User: The target is a DUF3168 domain-containing protein from Alcaligenaceae.

Target sequence: MLAPVFKTINTPAVRGHVGANPRIYGSGMAPQAVPTPYITWFTVIDNPYDQLSGPPDADSGTVQIDCWTGPDDSQEAVCISLAGAVRDALDAAGIANRIIIHTRETDTKLFRIGLQADFIRGR

Starting nanobody, numbered sequentially: EVQLVESGGGLVQPGRSLTLSCAASGSISSIAVTGWYRQAPGKQRELVAAIYKSFIMYADSVKGRFTISRDNAKNSIYLQMNSLRPEDTALYYCARNELSGKYTLYWGQGTQVTVSS

This is the structural model for those sequences.
């Protein structure tokens, strides 16, 4: 089991941006030519000792959650509202989080706002 | 429709402070992203600060120096700019993205901030 990112952030506010069948994709799962807005996420491996000390805990870990909008200039504000909805969902679930990335990709012109979220067992 | 009116720009010396104001009028919803952008000559427009509900973001270059605030009763946002530097010189725009129904982005005309000795 992976960290329950999808379950946690699949809220009505997030679906208002990414669709009723929500465009939320884990590591490498995003289709080609995905329409914006969409969300991608992946596990951040920050302690390799956790990988070696026993069975991996798929329900806890640090993840990066990226909100993507664009390429139109007006879509930065949409990215901000999507990131806010994601934070609200994480806060409601008691999951510590912070913004770690806010940029516009030079090649695609897509806006990207990334949150780091700490899914912790026993919360 | 929504109209945005900025005020508070001007010429100031480095290290001083300035407060920008932006008042929104018209068909205002309670669900919007509001904020400040700036554009220096020869550069792309960049986000300075934004508010959405309780969520606040700042550009890294202004964190700790600038503070965005909102007065919902007046449909206004403010940008308190402290410790101003010459690189803060830019045309500052108020922006409001109405999120009910279609996503409609409104811009003000901009107010010039010049930080110079």
């Amino acid at each position: 089991m992976l960290a329950p990112v999808f379950k946690t952030i699949n809220t009505p506010a997030v679906r208002g941006h990414v669709g009723a069948n929500p465009r939320i994709y884990g590591s490498g799962m995003a289709p080609q030519a995905v329409p914006t807005p969409y969300i991608t996420w992946f596990t951040v491996i920050d302690n390799p000792y956790d990988q070696l000390s026993g069975p991996p805990d798929a329900d806890s870990g640090t993840v990066q959650i990226d909100c993507w909008t664009g390429p139109d200039d007006s879509q930065e504000a949409v990215c901000i509202s999507l990131a806010g909805a994601v934070r609200d969902a994480l806060d409601a679930a008691g999951i510590a989080n912070r913004i770690i990335i806010h940029t516009r990709e030079t090649d695609t012109k897509l806006f990207r706002i990334g949150l780091q979220a700490d899914f912790i067992r026993g919360r | 429709e929504v109209q945005l009116v900025e005020s508070g720009g001007g010429l100031v010396q480095p290290g001083r402070s300035l407060t920008l104001s932006c008042a929104a009028s018209g068909s205002i919803s309670s669900i919007a992203v509001t904020g400040w952008y700036r554009q220096a000559p020869g550069k792309q427009r960049e986000l300075v600060a934004a508010i959405y509900k309780s969520f606040i973001m700042y550009a890294d270059s202004v964190k700790g120096r600038f503070t965005i605030s909102r007065d919902n009763a007046k449909n206004s946002i403010y940008l308190q700019m402290n410790s101003l530097r010459p690189e803060d010189t830019a045309l500052y725009y108020c922006a409001r993205n109405e999120l009910s129904g279609k996503y409609t982005l409104y811009w003000g005309q901009g107010t010039q901030v010049t930080v110079s000795s």

Advisor: All structures and binding effects here are predictions, as none of these binders has been made or tested.

User: What do Val33Trp and Tyr52His do to the nanobody?

Advisor: They reduce predicted binding, so the starting design remains the current lead. Val33 in CDR1 sits against target Ala77, Ile80 and Ser81, while Tyr52 in CDR2 covers Ser81 and Gly84 on the same helix. The mutant cannot be placed reliably; tryptophan may be too bulky, or histidine may cover the helix less well.

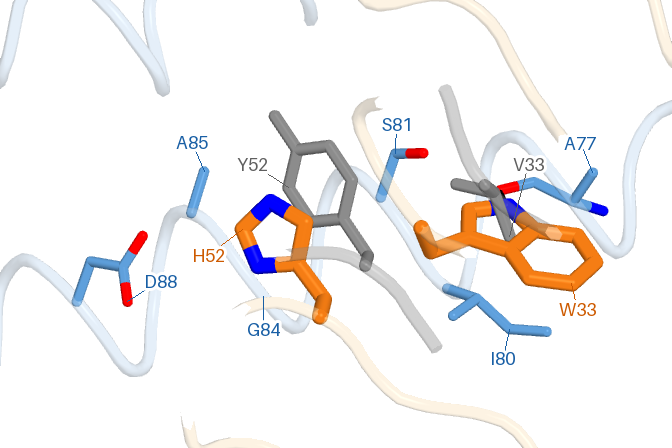
Val33Trp and Tyr52His near target Ala77, Ile80, Ser81 and Gly84, with old side chains gray, new ones orange and target residues blue. In every panel, a dashed line is a polar contact in that particular model; the text counts only contacts that most of the models share.

User: What about Met57Leu with Leu99Ile?

Advisor: Predicted binding is improved, making this the current lead. In CDR2, Leu57 keeps methionine's contacts with target Ile80 and His102 and trades target Ile113 for target Ile99. Its branched shape may suit this largely hydrophobic patch. The binder's own residue 99, in CDR3, only grazes target Ser81 either way, while framework Tyr37 gains a hydrogen bond to target Glu76.

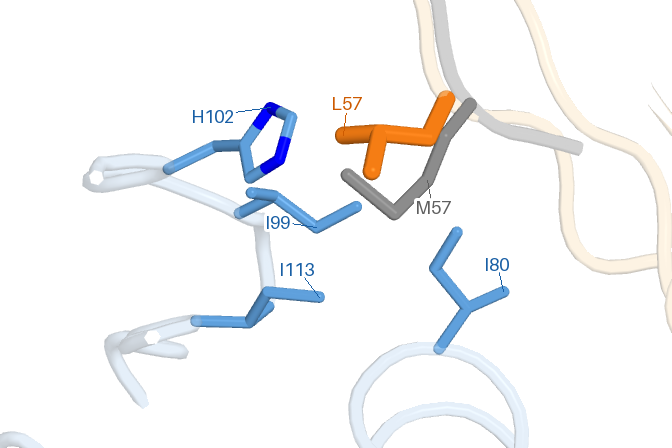
Met57Leu beside target Ile80, Ile99, His102 and Ile113.

User: And Ile99Leu with Ser100Asp?

Advisor: Predicted binding is essentially unchanged, and neither mutation is kept. Binder residue 99 still brushes target Ser81, and residue 100 makes no lasting contact as serine or aspartate.

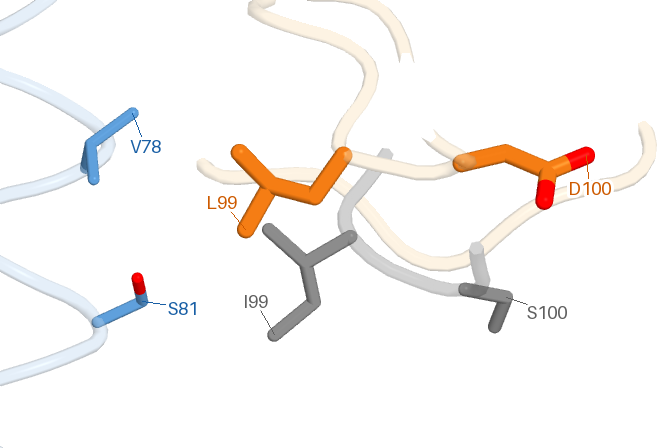
Ile99Leu and Ser100Asp with target Val78 and Ser81.

User: How do Ile56Phe and Tyr103Ser fare?

Advisor: They leave predicted binding about the same, so the current lead stays. Phe56 loses a marginal contact with target Ile99. In CDR3, Ser103 gives up tyrosine's packing against target Val78 and just reaches Ser74, suggesting that the large ring is dispensable.

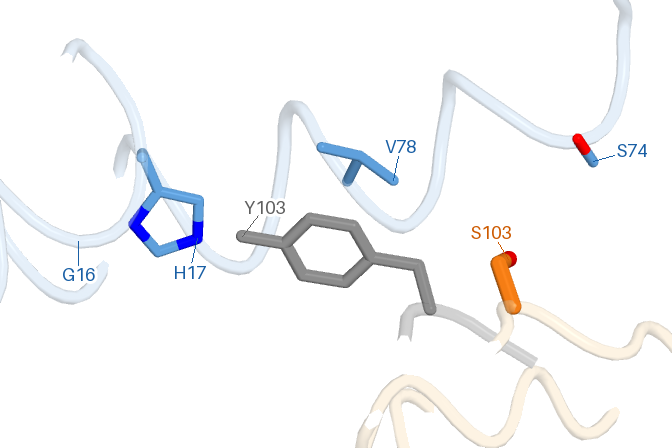
Tyr103Ser with target Gly16, His17, Ser74 and Val78.

User: What happens with Val33Met and Leu57Gln?

Advisor: Predicted binding is greatly reduced. Both original residues touch target Ile80, and this design has no dependable binding position. Methionine may crowd the helix, and glutamine would bring a polar amide to a greasy patch.

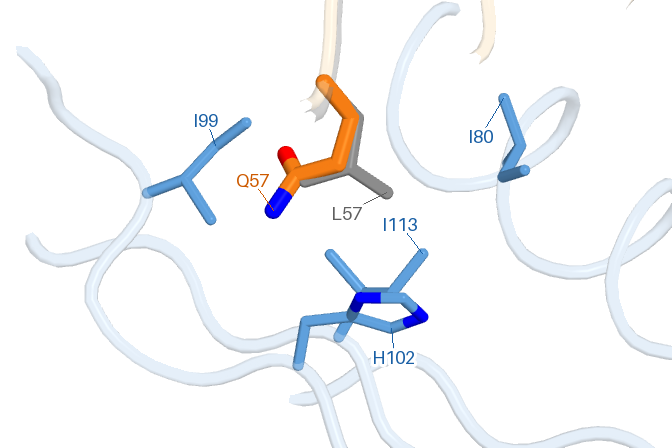
Leu57Gln laid onto the current lead's pose, beside target Ile80, Ile99, His102 and Ile113.

User: And Tyr52Ala, Ile99Thr and Tyr103Met together?

Advisor: This design sharply reduces predicted binding. In the current lead, Tyr52 covers target Ser81 and Gly84, binder Ile99 grazes Ser81, and Tyr103 meets target Val78. The new contacts are uncertain, but alanine plausibly leaves part of the helix uncovered.

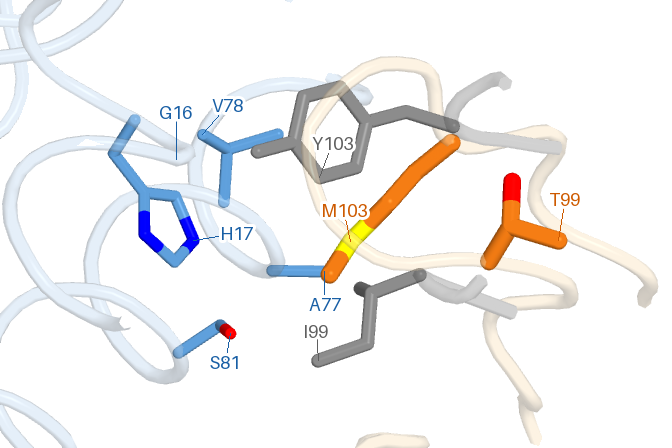
Tyr103Met and Ile99Thr near target Ala77, Val78 and Ser81.

User: What about Lys53Arg, Leu57Phe and Ile99Leu?

Advisor: Predicted binding is much reduced, and no convincing complex emerges. Lys53 forms a salt bridge with target Asp88, which arginine could in principle keep, and earlier designs tolerate leucine at binder position 99. That suggests phenylalanine fits poorly among target Ile80, Ile99 and His102, though its effect is not isolated.

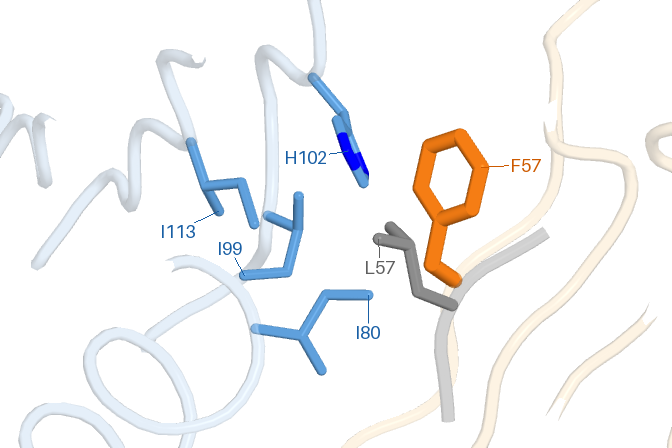
Leu57Phe with target Ile80, Ile99, His102 and Ile113.

User: How about Val33Tyr with Leu57Tyr?

Advisor: The pair strongly reduces predicted binding. Compact aliphatic side chains resting on target Ile80 become large rings with polar tips. Crowding is a reasonable inference, but there is no trustworthy structure to confirm it.

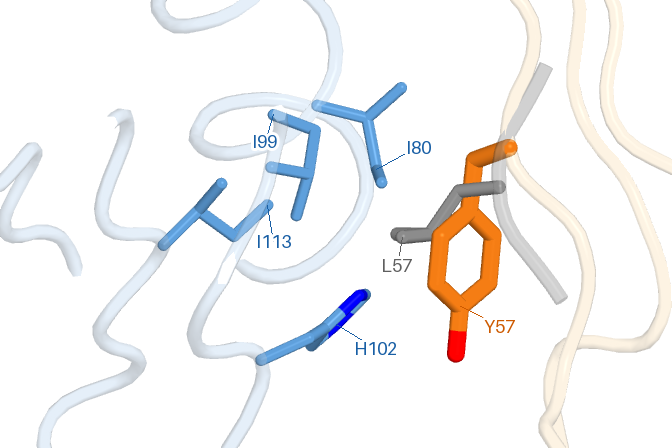
Leu57Tyr beside target Ile80, Ile99, His102 and Ile113.

User: What do Asn97Val, Lys102Asp and Tyr103His do?

Advisor: They improve predicted binding, and all three CDR3 mutations join the current lead. Like asparagine, Val97 lies against target Ala77, where a nonpolar partner may better suit the methyl group. His103 preserves the contact with target Val78, while binder residue 102 has no steady partner with either charge. The gain cannot be assigned to any one mutation.

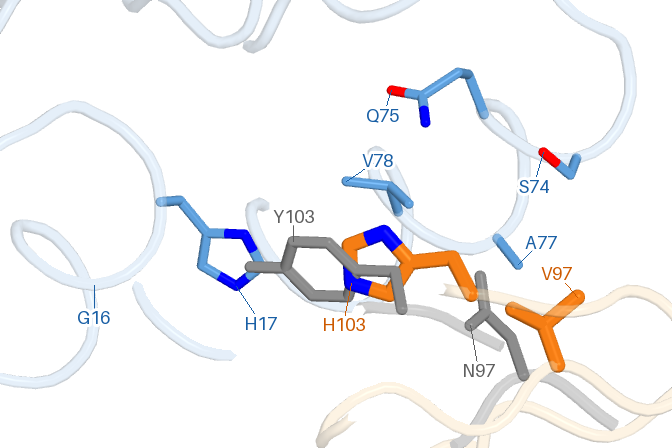
Tyr103His and Asn97Val near target Ser74, Ala77 and Val78.

User: And Val33Tyr with Ile99Val?

Advisor: Predicted binding is heavily reduced. In the current lead, Val33 meets target Ala77 and Ile80, and binder Ile99 now rests on target Ser81. The mutant's placement is unclear; tyrosine may overfill its space, while valine offers less reach.

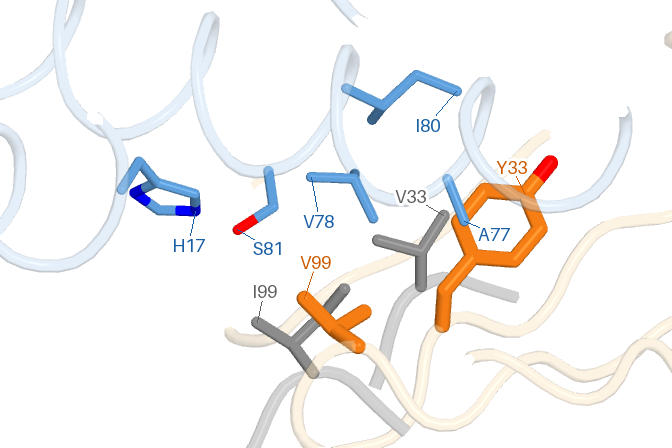
Val33Tyr and Ile99Val near target Ala77, Ile80 and Ser81.

User: What comes of Tyr52Asn, Leu57Met and Ile99Asn?

Advisor: There is a large reduction in predicted binding, with no reliable complex. Methionine already fits position 57 in the starting design, so the asparagines are likelier causes. Both replace larger, more hydrophobic side chains lying against target Ser81.

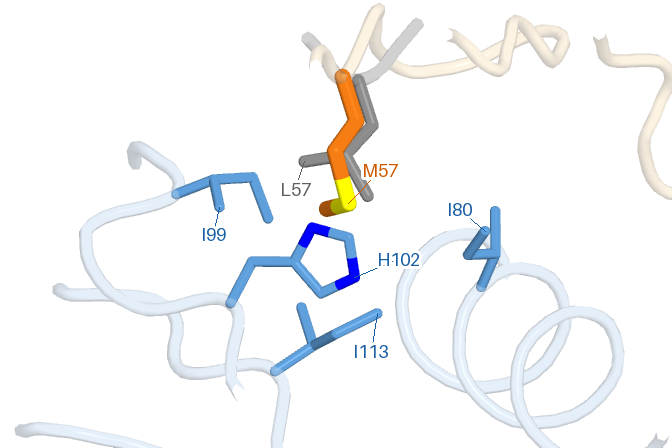
Leu57Met with target Ile80, Ile99, His102 and Ile113.

User: How do Phe55Pro and Leu105Tyr fare?

Advisor: They greatly reduce predicted binding. Phe55 in CDR2 spans target Ile80, Ala83, Gly84, Arg87 and Ile99, while Leu105 in CDR3 touches target Ser74. The new arrangement is unresolved, but proline probably cannot cover the ring's surface and may also bend the loop.

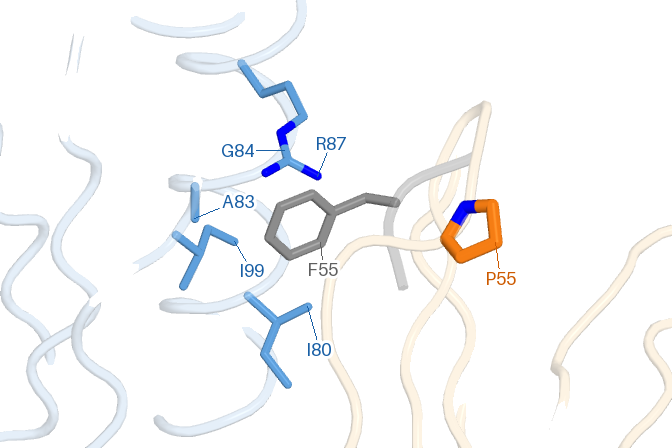
Phe55Pro among target Ile80, Ala83, Gly84, Arg87 and Ile99.

User: What about Tyr52Asn, Leu57His and Leu105Gln?

Advisor: Predicted binding is sharply reduced, and the nanobody shifts on the target. Asn52 hydrogen bonds to target Ser81, Gln105 does so to target Asp72 and Ser74, and binder Arg45 gains a salt bridge with target Asp73. However, His57 keeps only target Ile80, Val33 loses that residue, and Phe55 loses target Ala83. Tyr37 trades its hydrogen bond to target Glu76 for one to the Ser74 backbone. The added polar contacts apparently cannot repay the lost packing.

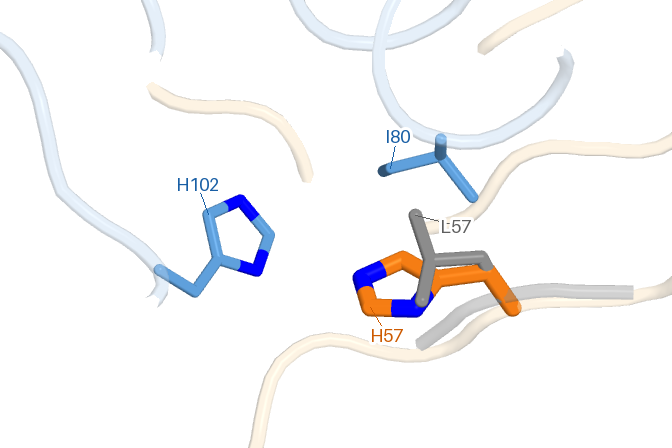
Leu57His near target Ile80 and His102, with the old binder laid onto the new pose.

User: And Tyr52His with Phe55Gly?

Advisor: Here predicted binding is much reduced, and the design has no credible placement. Glycine removes the ring lying over target Gly84 and may loosen CDR2, while histidine shrinks the side chain at target Ser81.

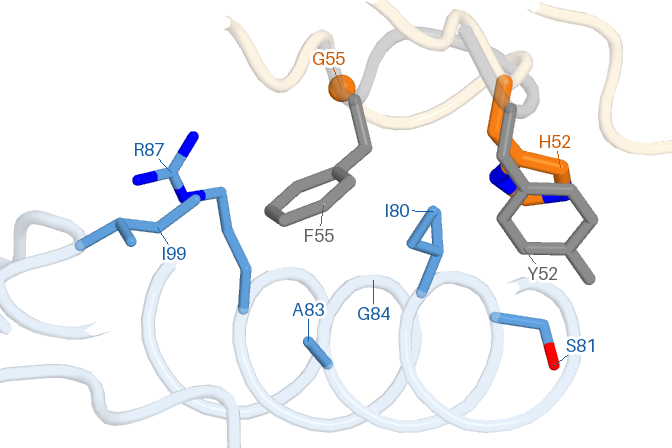
Phe55Gly and Tyr52His laid onto the current lead's pose, near target Ile80, Ser81, Gly84 and Arg87.

User: What happens with Ile28Thr and Ser100Glu?

Advisor: Predicted binding is improved, and this design becomes the current lead. Neither position, in CDR1 and CDR3 respectively, holds a stable target contact before or after. Binder Leu105 picks up packing against target Asp73, but the contacts do not clearly explain the gain.

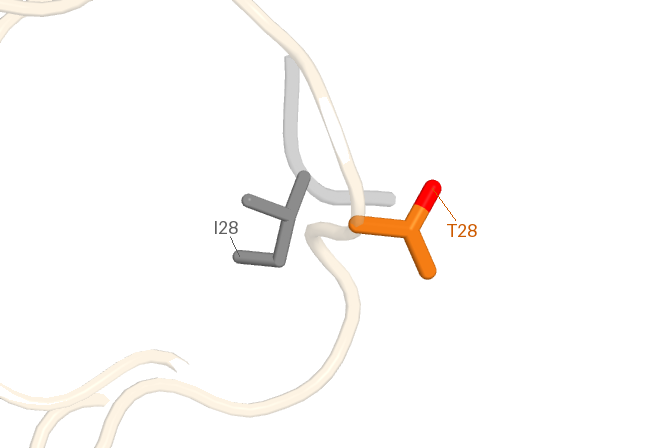
Ile28Thr, with no target residue close enough to be drawn.

User: How about Tyr52Thr with Phe55Asn?

Advisor: Together they strongly reduce predicted binding. Thr52 only skims target Ile80 and Ser81. Asn55 hydrogen bonds to target Asp88 and the Gly84 backbone, and binder Ser54 also bonds to Asp88, but of phenylalanine's packing partners only Gly84 remains. Again, hydrogen bonds seem a poor substitute for aromatic coverage.

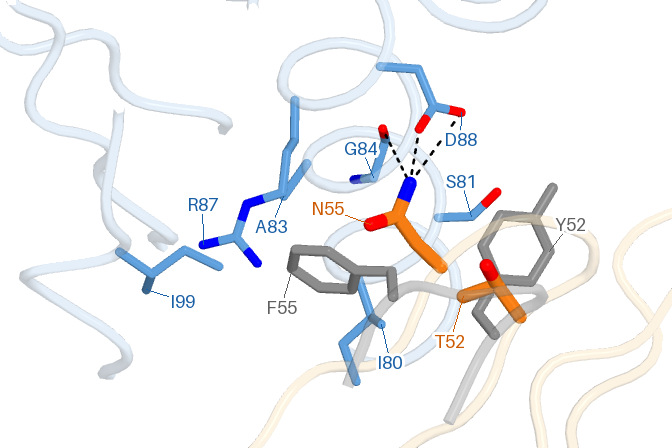
Phe55Asn and Tyr52Thr near target Ile80, Ser81, Gly84 and Asp88.

User: And Phe55Pro, Val97Thr and Ile99Val?

Advisor: Predicted binding is greatly reduced, so the current lead stands. Pro55 retains none of phenylalanine's contacts. Thr97 still meets target Ala77, but Val99 loses it while keeping target Ser81, and framework Leu47 loses target Glu76. The missing ring is the likeliest cause, though the other mutations may contribute.

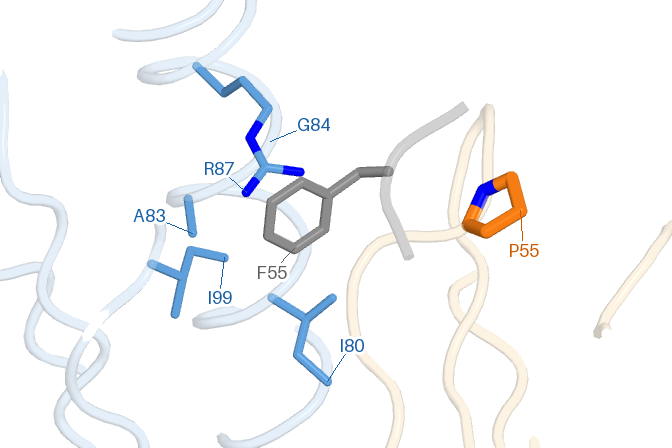
Phe55Pro with target Ile80, Ala83, Gly84, Arg87 and Ile99.

User: Which design is best overall?

Advisor: It is the current lead, carrying Ile28Thr, Met57Leu, Asn97Val, Leu99Ile, Ser100Glu, Lys102Asp and Tyr103His. Its predicted binding is greatly improved over the start, with moderate confidence in the modelled interface.

Final sequence: EVQLVESGGGLVQPGRSLTLSCAASGSTSSIAVTGWYRQAPGKQRELVAAIYKSFILYADSVKGRFTISRDNAKNSIYLQMNSLRPEDTALYYCARVEIEGDHTLYWGQGTQVTVSS

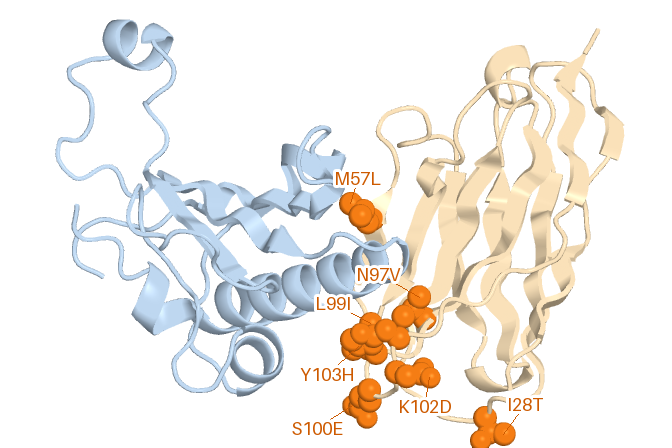
The final complex, with the target pale blue, the binder pale orange and side chains that differ from the start as orange spheres.

User: What does this target want from a binder?

Advisor: The predictions favor close, mostly nonpolar packing around the target helix bearing Ile80, although preferences at single positions are inferred from combined mutations. In CDR2, they favor aromatic Phe55 over target Gly84 and its neighbors, Tyr52 against target Ser81, and aliphatic Leu57 among target Ile80, Ile99 and His102. Compact Val33, Val97 and Ile99 on the binder surround target Ala77. Framework Tyr37 and Leu47 meet target Glu76, and Leu105 meets target Asp73 and Ser74. Binder positions 100 and 102 accept acidic residues, and 103 tolerates side chains smaller than tyrosine.

The predictions disfavor designs with bulky residues at 33, rings or polar groups at 57, or smaller replacements for Tyr52 and Phe55, even when these add hydrogen bonds.